Substitutions in a nanobody against Helicobacter YbeD

The target is the proposed lipoate regulatory protein YbeD from Helicobacter, possibly a single domain of it.

Target sequence: MDSNKPQITYPTLWEYRLITDDPRALLEQLPQILGRQDYKADLNHMSTHGKYTSLQLCLEVQSQEERDRLFSALSTHAFVKWVL

Starting nanobody, numbered sequentially along the chain: EVQLVESGGGLVQPGGSLTLSCAASGFISSDNAFAWYRQAPGKKRELVAGIISPDIFVYMDSVKGRFTISRDNAKNSVYLQMNSLRAEDTAVYYCATTYYPKLKYFDVWGQGTLVTVSS

No experiment stands behind the structures or binding outcomes here; all are computed predictions.

1. The first round changes K to L at position 104, in CDR3 of the starting nanobody, our initial parent. This lysine hydrogen-bonds to the backbone of target S75, H77 and V80, rests against S75, K81 and W82, and pairs backbone to backbone with V83. Incorporating leucine is predicted to reduce affinity sharply, so the parent stays. The variant has no reliable pose, but a likely cause is that a hydrocarbon side chain cannot donate hydrogen bonds as lysine's ammonium group does.

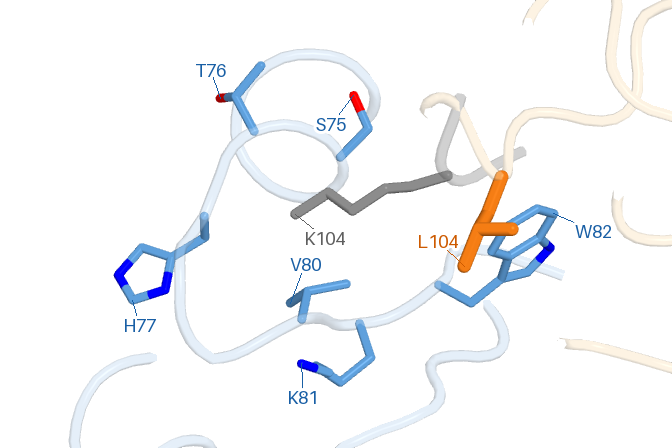
K to L at position 104, overlaid on the parent's pose, with the old side chain gray, the new one orange, and target S75, H77, V80 and W82 blue. These views use one predicted model apiece and draw its polar contacts as dashes; the text counts only contacts that most of the models share.

2. Next is I to S at position 52, in CDR2, where isoleucine leans on target W82. The serine variant is one to drop: it is predicted to bind worse. Its placement on the target is uncertain, though I suspect a small polar side chain leaves the tryptophan's broad ring poorly covered.

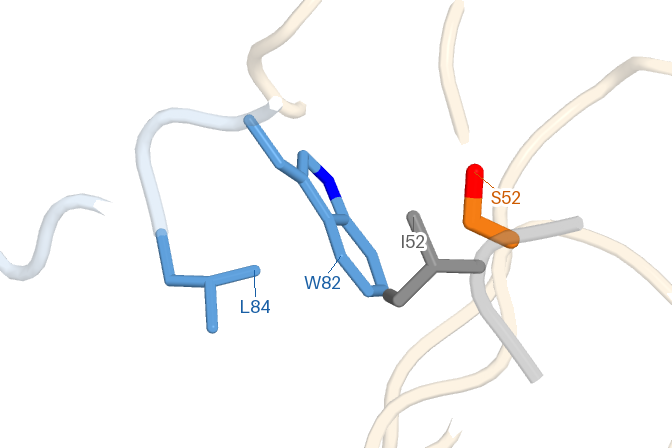
I to S at position 52, beside target W82 and L84.

3. This round combines V to I at position 58 with K to R at position 104. The CDR2 valine touches target T48, and the lysine bonds to the backbone of target S75, H77 and V80. In a word, the prediction is worse, and neither substitution is kept. No dependable pose emerges. Arginine preserves the charge, but its broad tip may fit poorly; the extra bulk at 58 could equally be responsible.

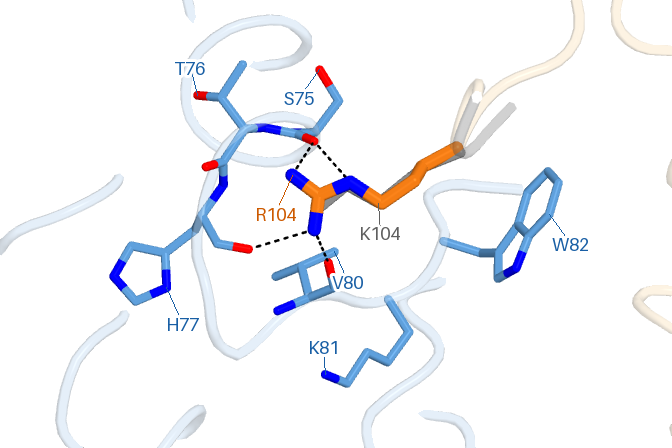
K to R at position 104, with target S75, H77, V80 and W82.

4. Now comes V to L at position 58, alone, replacing the valine that sits against target T48. Incorporating leucine is expected to lower affinity, so valine stays. The new contacts cannot be assigned with confidence. Perhaps there is little room for a longer side chain beside this target loop, which would also fit round 3.

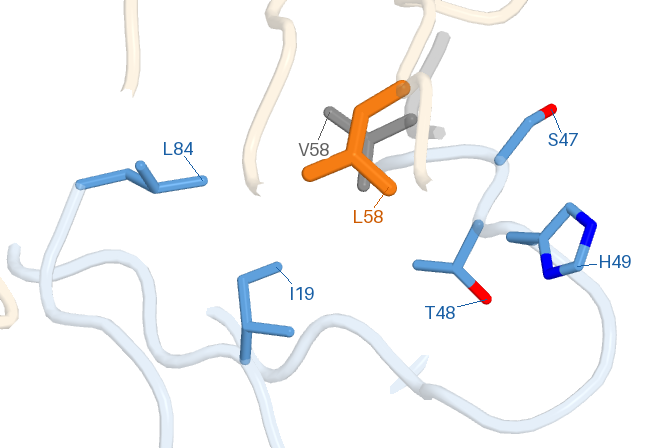
V to L at position 58, near target S47, T48, H49 and L84.

5. The substitution here is F to W at position 57, in CDR2, where the parent shares a main-chain hydrogen bond with target H49. The tryptophan variant shows no real predicted gain or loss and is not adopted. The bond disappears and the new residue only grazes target S47 and T48. Elsewhere, binder Q39, K44 and V58 pick up target P6, W14 and L84, respectively, which may offset the loss.

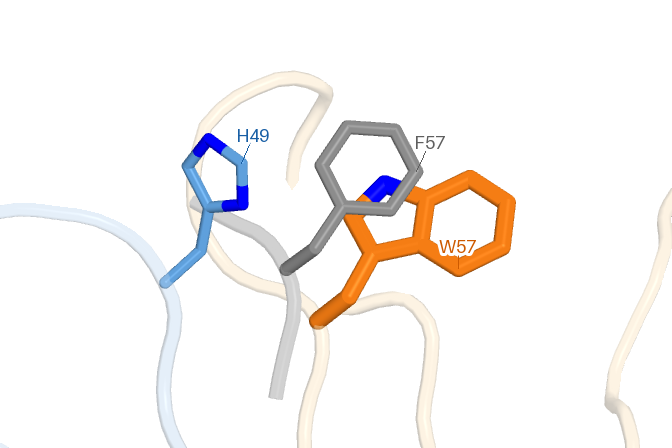
F to W at position 57, beside target H49.

6. In CDR3, Y to W at position 105 replaces a tyrosine lying against F71 in a target helix. If I had to sum up the prediction in a word, it would be neutral, and tyrosine stays. Tryptophan holds on to target F71 and also reaches S75. Either aromatic ring seems adequate for this surface.

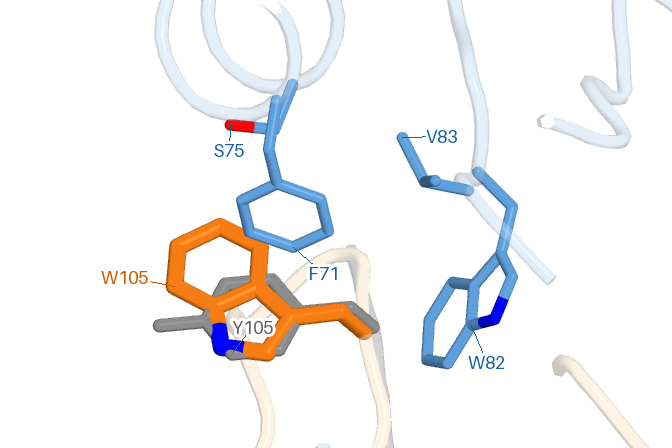
Y to W at position 105, with target F71, S75, W82 and V83.

7. This round makes I to L at position 52, where the isoleucine contacts target W82. Incorporating leucine is predicted to boost affinity, and this variant becomes the parent. Leucine touches both W82 and L84 of the target, while binder K104 gives up its contact with W82. The two isomers are equally large, so the likely benefit is shape: branching farther from the backbone lets leucine span more of this hydrophobic patch.

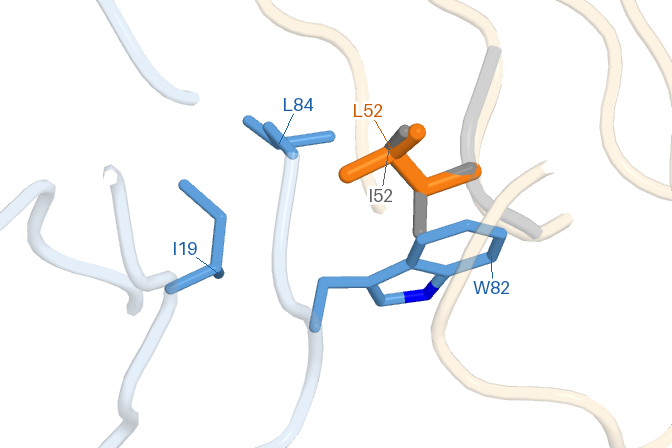
I to L at position 52, with target I19, W82 and L84.

8. Here Y to W at position 59 comes with Y to L at position 105. Binder Y59 pairs its backbone with that of target S47, and binder Y105 rests on target F71. The double variant is a drop, with weaker predicted binding. The tryptophan keeps the backbone bond and adds packing against target S47 and T48. The leucine leaves F71 and merely brushes target W82, while binder K104 regains W82 but loses its bond to target H77. I suspect the disturbance in CDR3, although neither substitution is tested alone.

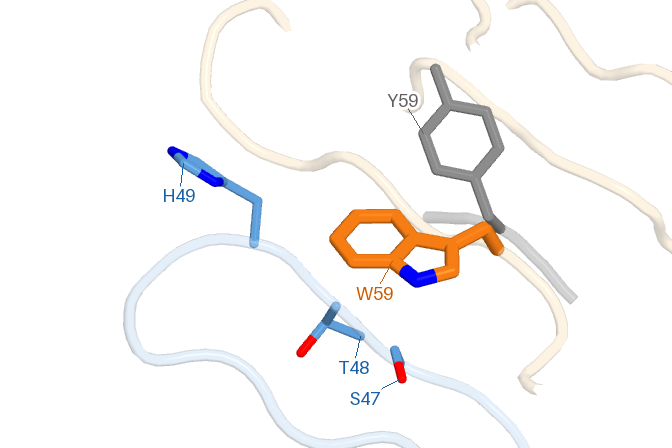
Y to W at position 59, beside target S47, T48 and H49.

9. Next, F to Y at position 57 adds a hydroxyl to the residue whose backbone bonds with target H49. My one-word summary of the computed result is neutral, so the parent is unchanged. Tyrosine makes only glancing contact with target S47, T48 and H49. As in round 5, the backbone bond goes without a net penalty, suggesting that it contributes little.

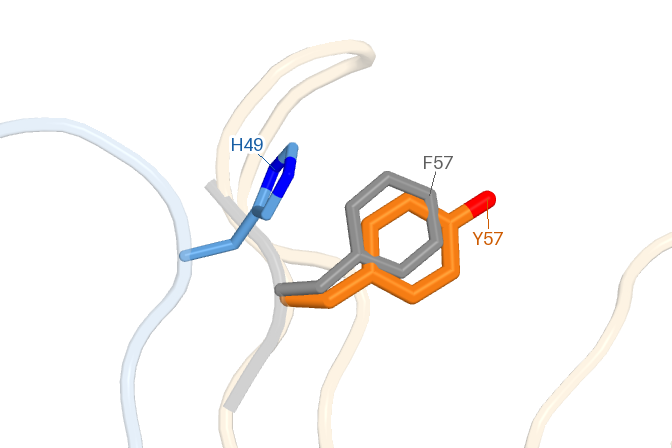
F to Y at position 57, beside target H49.

10. This round tries K to V at position 104. In the current parent, lysine bonds to the backbone of target S75, H77 and V80, lies along K81 and pairs its main chain with V83. Incorporating valine is predicted to cut affinity severely, and lysine stays. No convincing bound arrangement appears. A short nonpolar side chain presumably can neither reach nor satisfy the carbonyls at the end of the target helix.

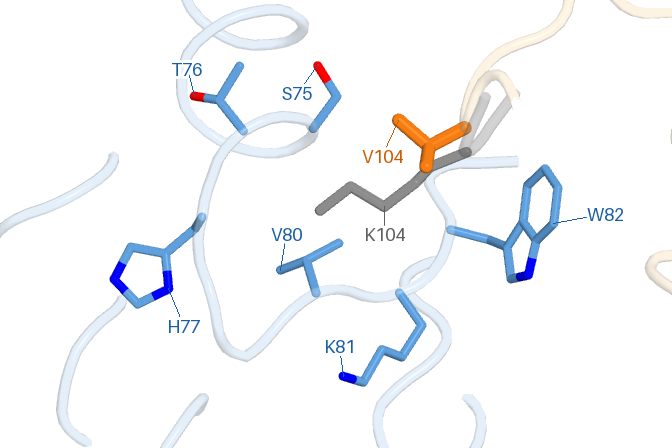
K to V at position 104, with target S75, H77, V80 and K81.

11. In CDR1, A to L at position 33 enlarges a residue whose methyl group meets target W82. The leucine variant is set aside, as it is modelled to bind worse. Leucine still touches W82, but binder T98 and F106 both lose their contact with it. The added bulk probably crowds out neighbours that share the same ring.

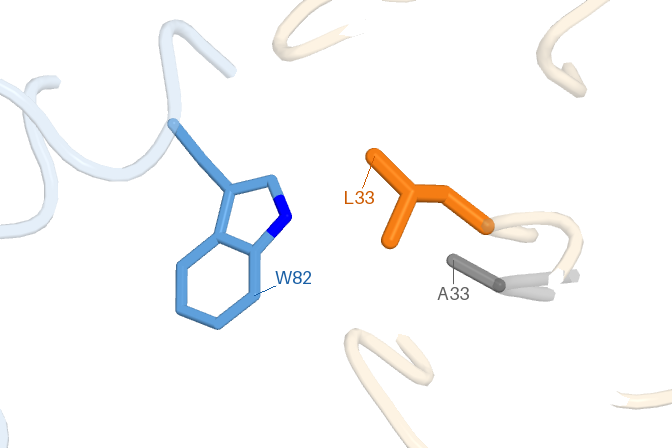
A to L at position 33, beside target W82.

12. Now K to F at position 104 replaces the lysine that bonds to the backbone of target S75, H77 and V80. Summed up briefly, the prediction is much worse, and the parent stands. The variant cannot be placed reliably. Phenylalanine offers plenty of surface but neither charge nor a side-chain hydrogen-bond donor, so bulk apparently cannot stand in for those polar contacts.

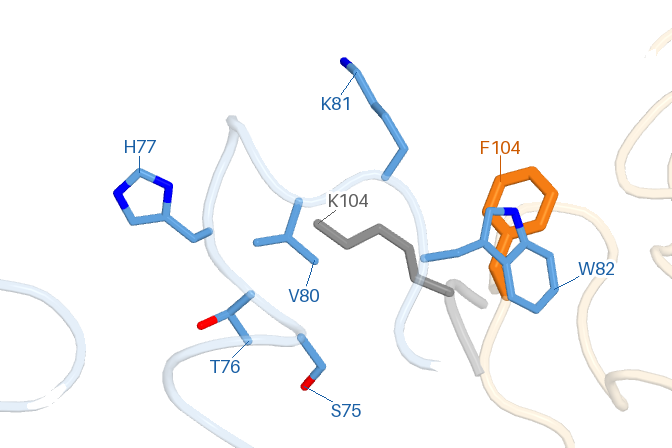
K to F at position 104, overlaid on the parent's pose, with target S75, H77, V80 and W82.

13. In CDR2, I to L at position 56 alters the residue that sits against target Y52. Incorporating leucine is expected to raise affinity, and the variant becomes the new parent. Leucine has the same partner, Y52, so the contacts do not explain the gain. A more comfortable fit against the ring is one possibility.

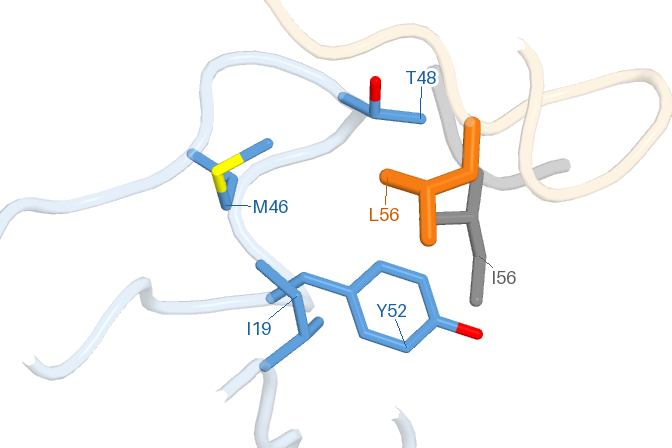
I to L at position 56, with target I19, M46, T48 and Y52.

14. The next substitution is L to S at position 103, a CDR3 residue that only skims target W82. The serine variant is predicted to neither gain nor lose appreciably, and leucine stays. Serine is similarly peripheral, while binder K44 picks up target W14. Unlike position 52, this site seems to make little use of a hydrophobic side chain.

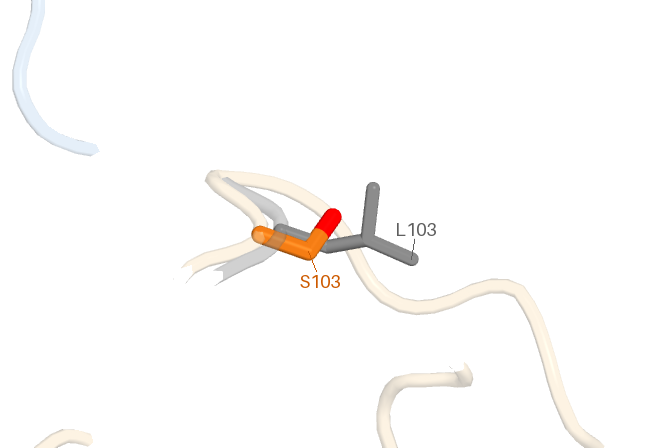
L to S at position 103, with no target residue near enough to be drawn.

15. This round pairs F to W at position 57 with Y to S at position 99. By now binder F57 only grazes target T48, and Y99, in CDR3, has no consistent target contact. In a word, the prediction is better, and both substitutions enter the parent. Neither new residue engages the target more than before, but framework Y37 now meets target L84. The effect may be indirect. Tryptophan alone is neutral in round 5, but that is a different parent, so I cannot credit either substitution.

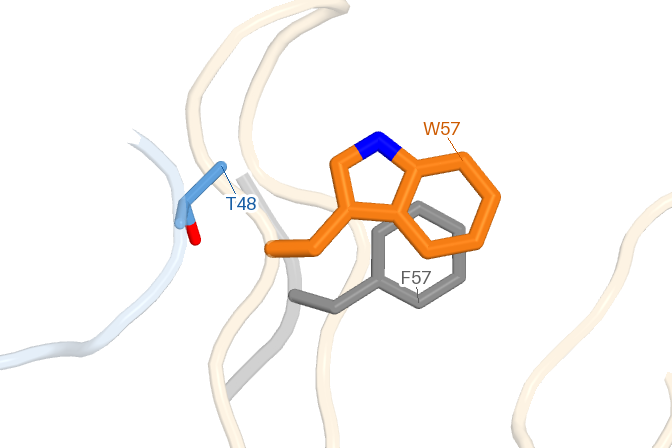
F to W at position 57, beside target T48.

16. On this updated parent comes K to V at position 104, where lysine still bonds to the backbone of target S75, H77 and V80 and contacts K81 and V83. Incorporating valine is predicted to reduce affinity, so lysine is retained. Valine keeps the main-chain bond to target V83 and nestles against S75, K81 and W82, but the other hydrogen bonds vanish. The penalty is smaller than in round 10, perhaps because the rest of the interface now holds the pose better.

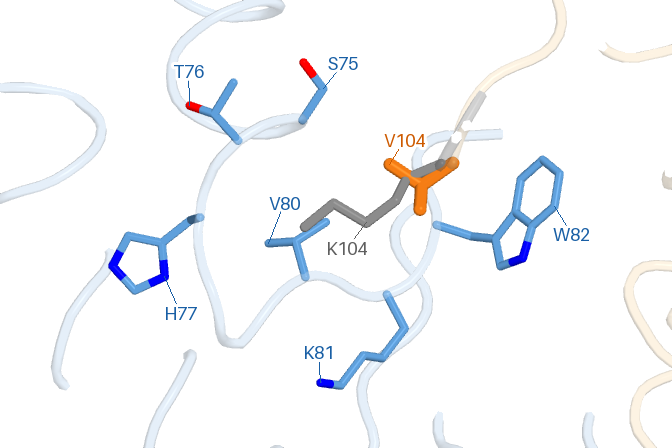
K to V at position 104, with target S75, H77, V80, K81 and W82.

The best design overall is the parent from round 15: EVQLVESGGGLVQPGGSLTLSCAASGFISSDNAFAWYRQAPGKKRELVAGILSPDLWVYMDSVKGRFTISRDNAKNSVYLQMNSLRAEDTAVYYCATTSYPKLKYFDVWGQGTLVTVSS

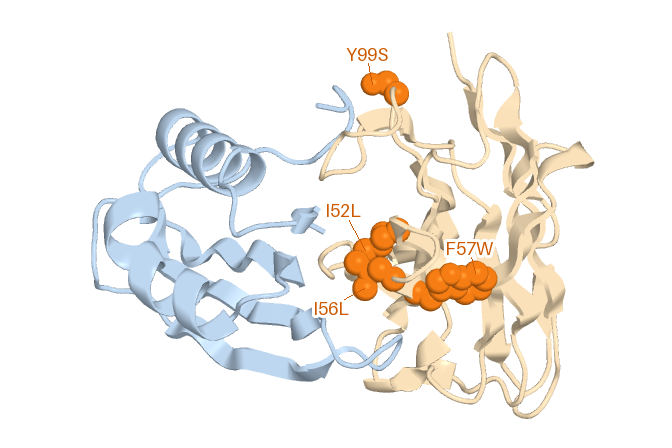
The whole final complex, with the target pale blue, the binder pale orange and the side chains that differ from the start as orange spheres.

This design carries I to L at positions 52 and 56, F to W at position 57 and Y to S at position 99. It is predicted to bind far better than the start, with moderate confidence in the modelled interface.

Above all, the predictions favor lysine at binder position 104, bonding to the backbone of target S75, H77 and V80 while pairing with V83. They also favor a fitted hydrophobic cover over target W82 and L84. Binder A33, T98 and F106 surround W82, binder Y37 and L47 meet L84, and leucine at 52 bridges the two. Around that core, they favor leucine at 56 against target I19 and Y52, and an aromatic residue at 105 against target F71 and S75. Binder K64 adds a hydrogen bond to target S47. Positions 57 and 103 look tolerant of the residues tried, though tryptophan at 57 and serine at 99 are best carried together.

The changes to avoid, on these predictions, are a nonpolar residue at 104, a small polar one at 52, and extra bulk at 33 or 58. Arginine at 104 and leucine at 105 are also suspect, although each appears only alongside another substitution.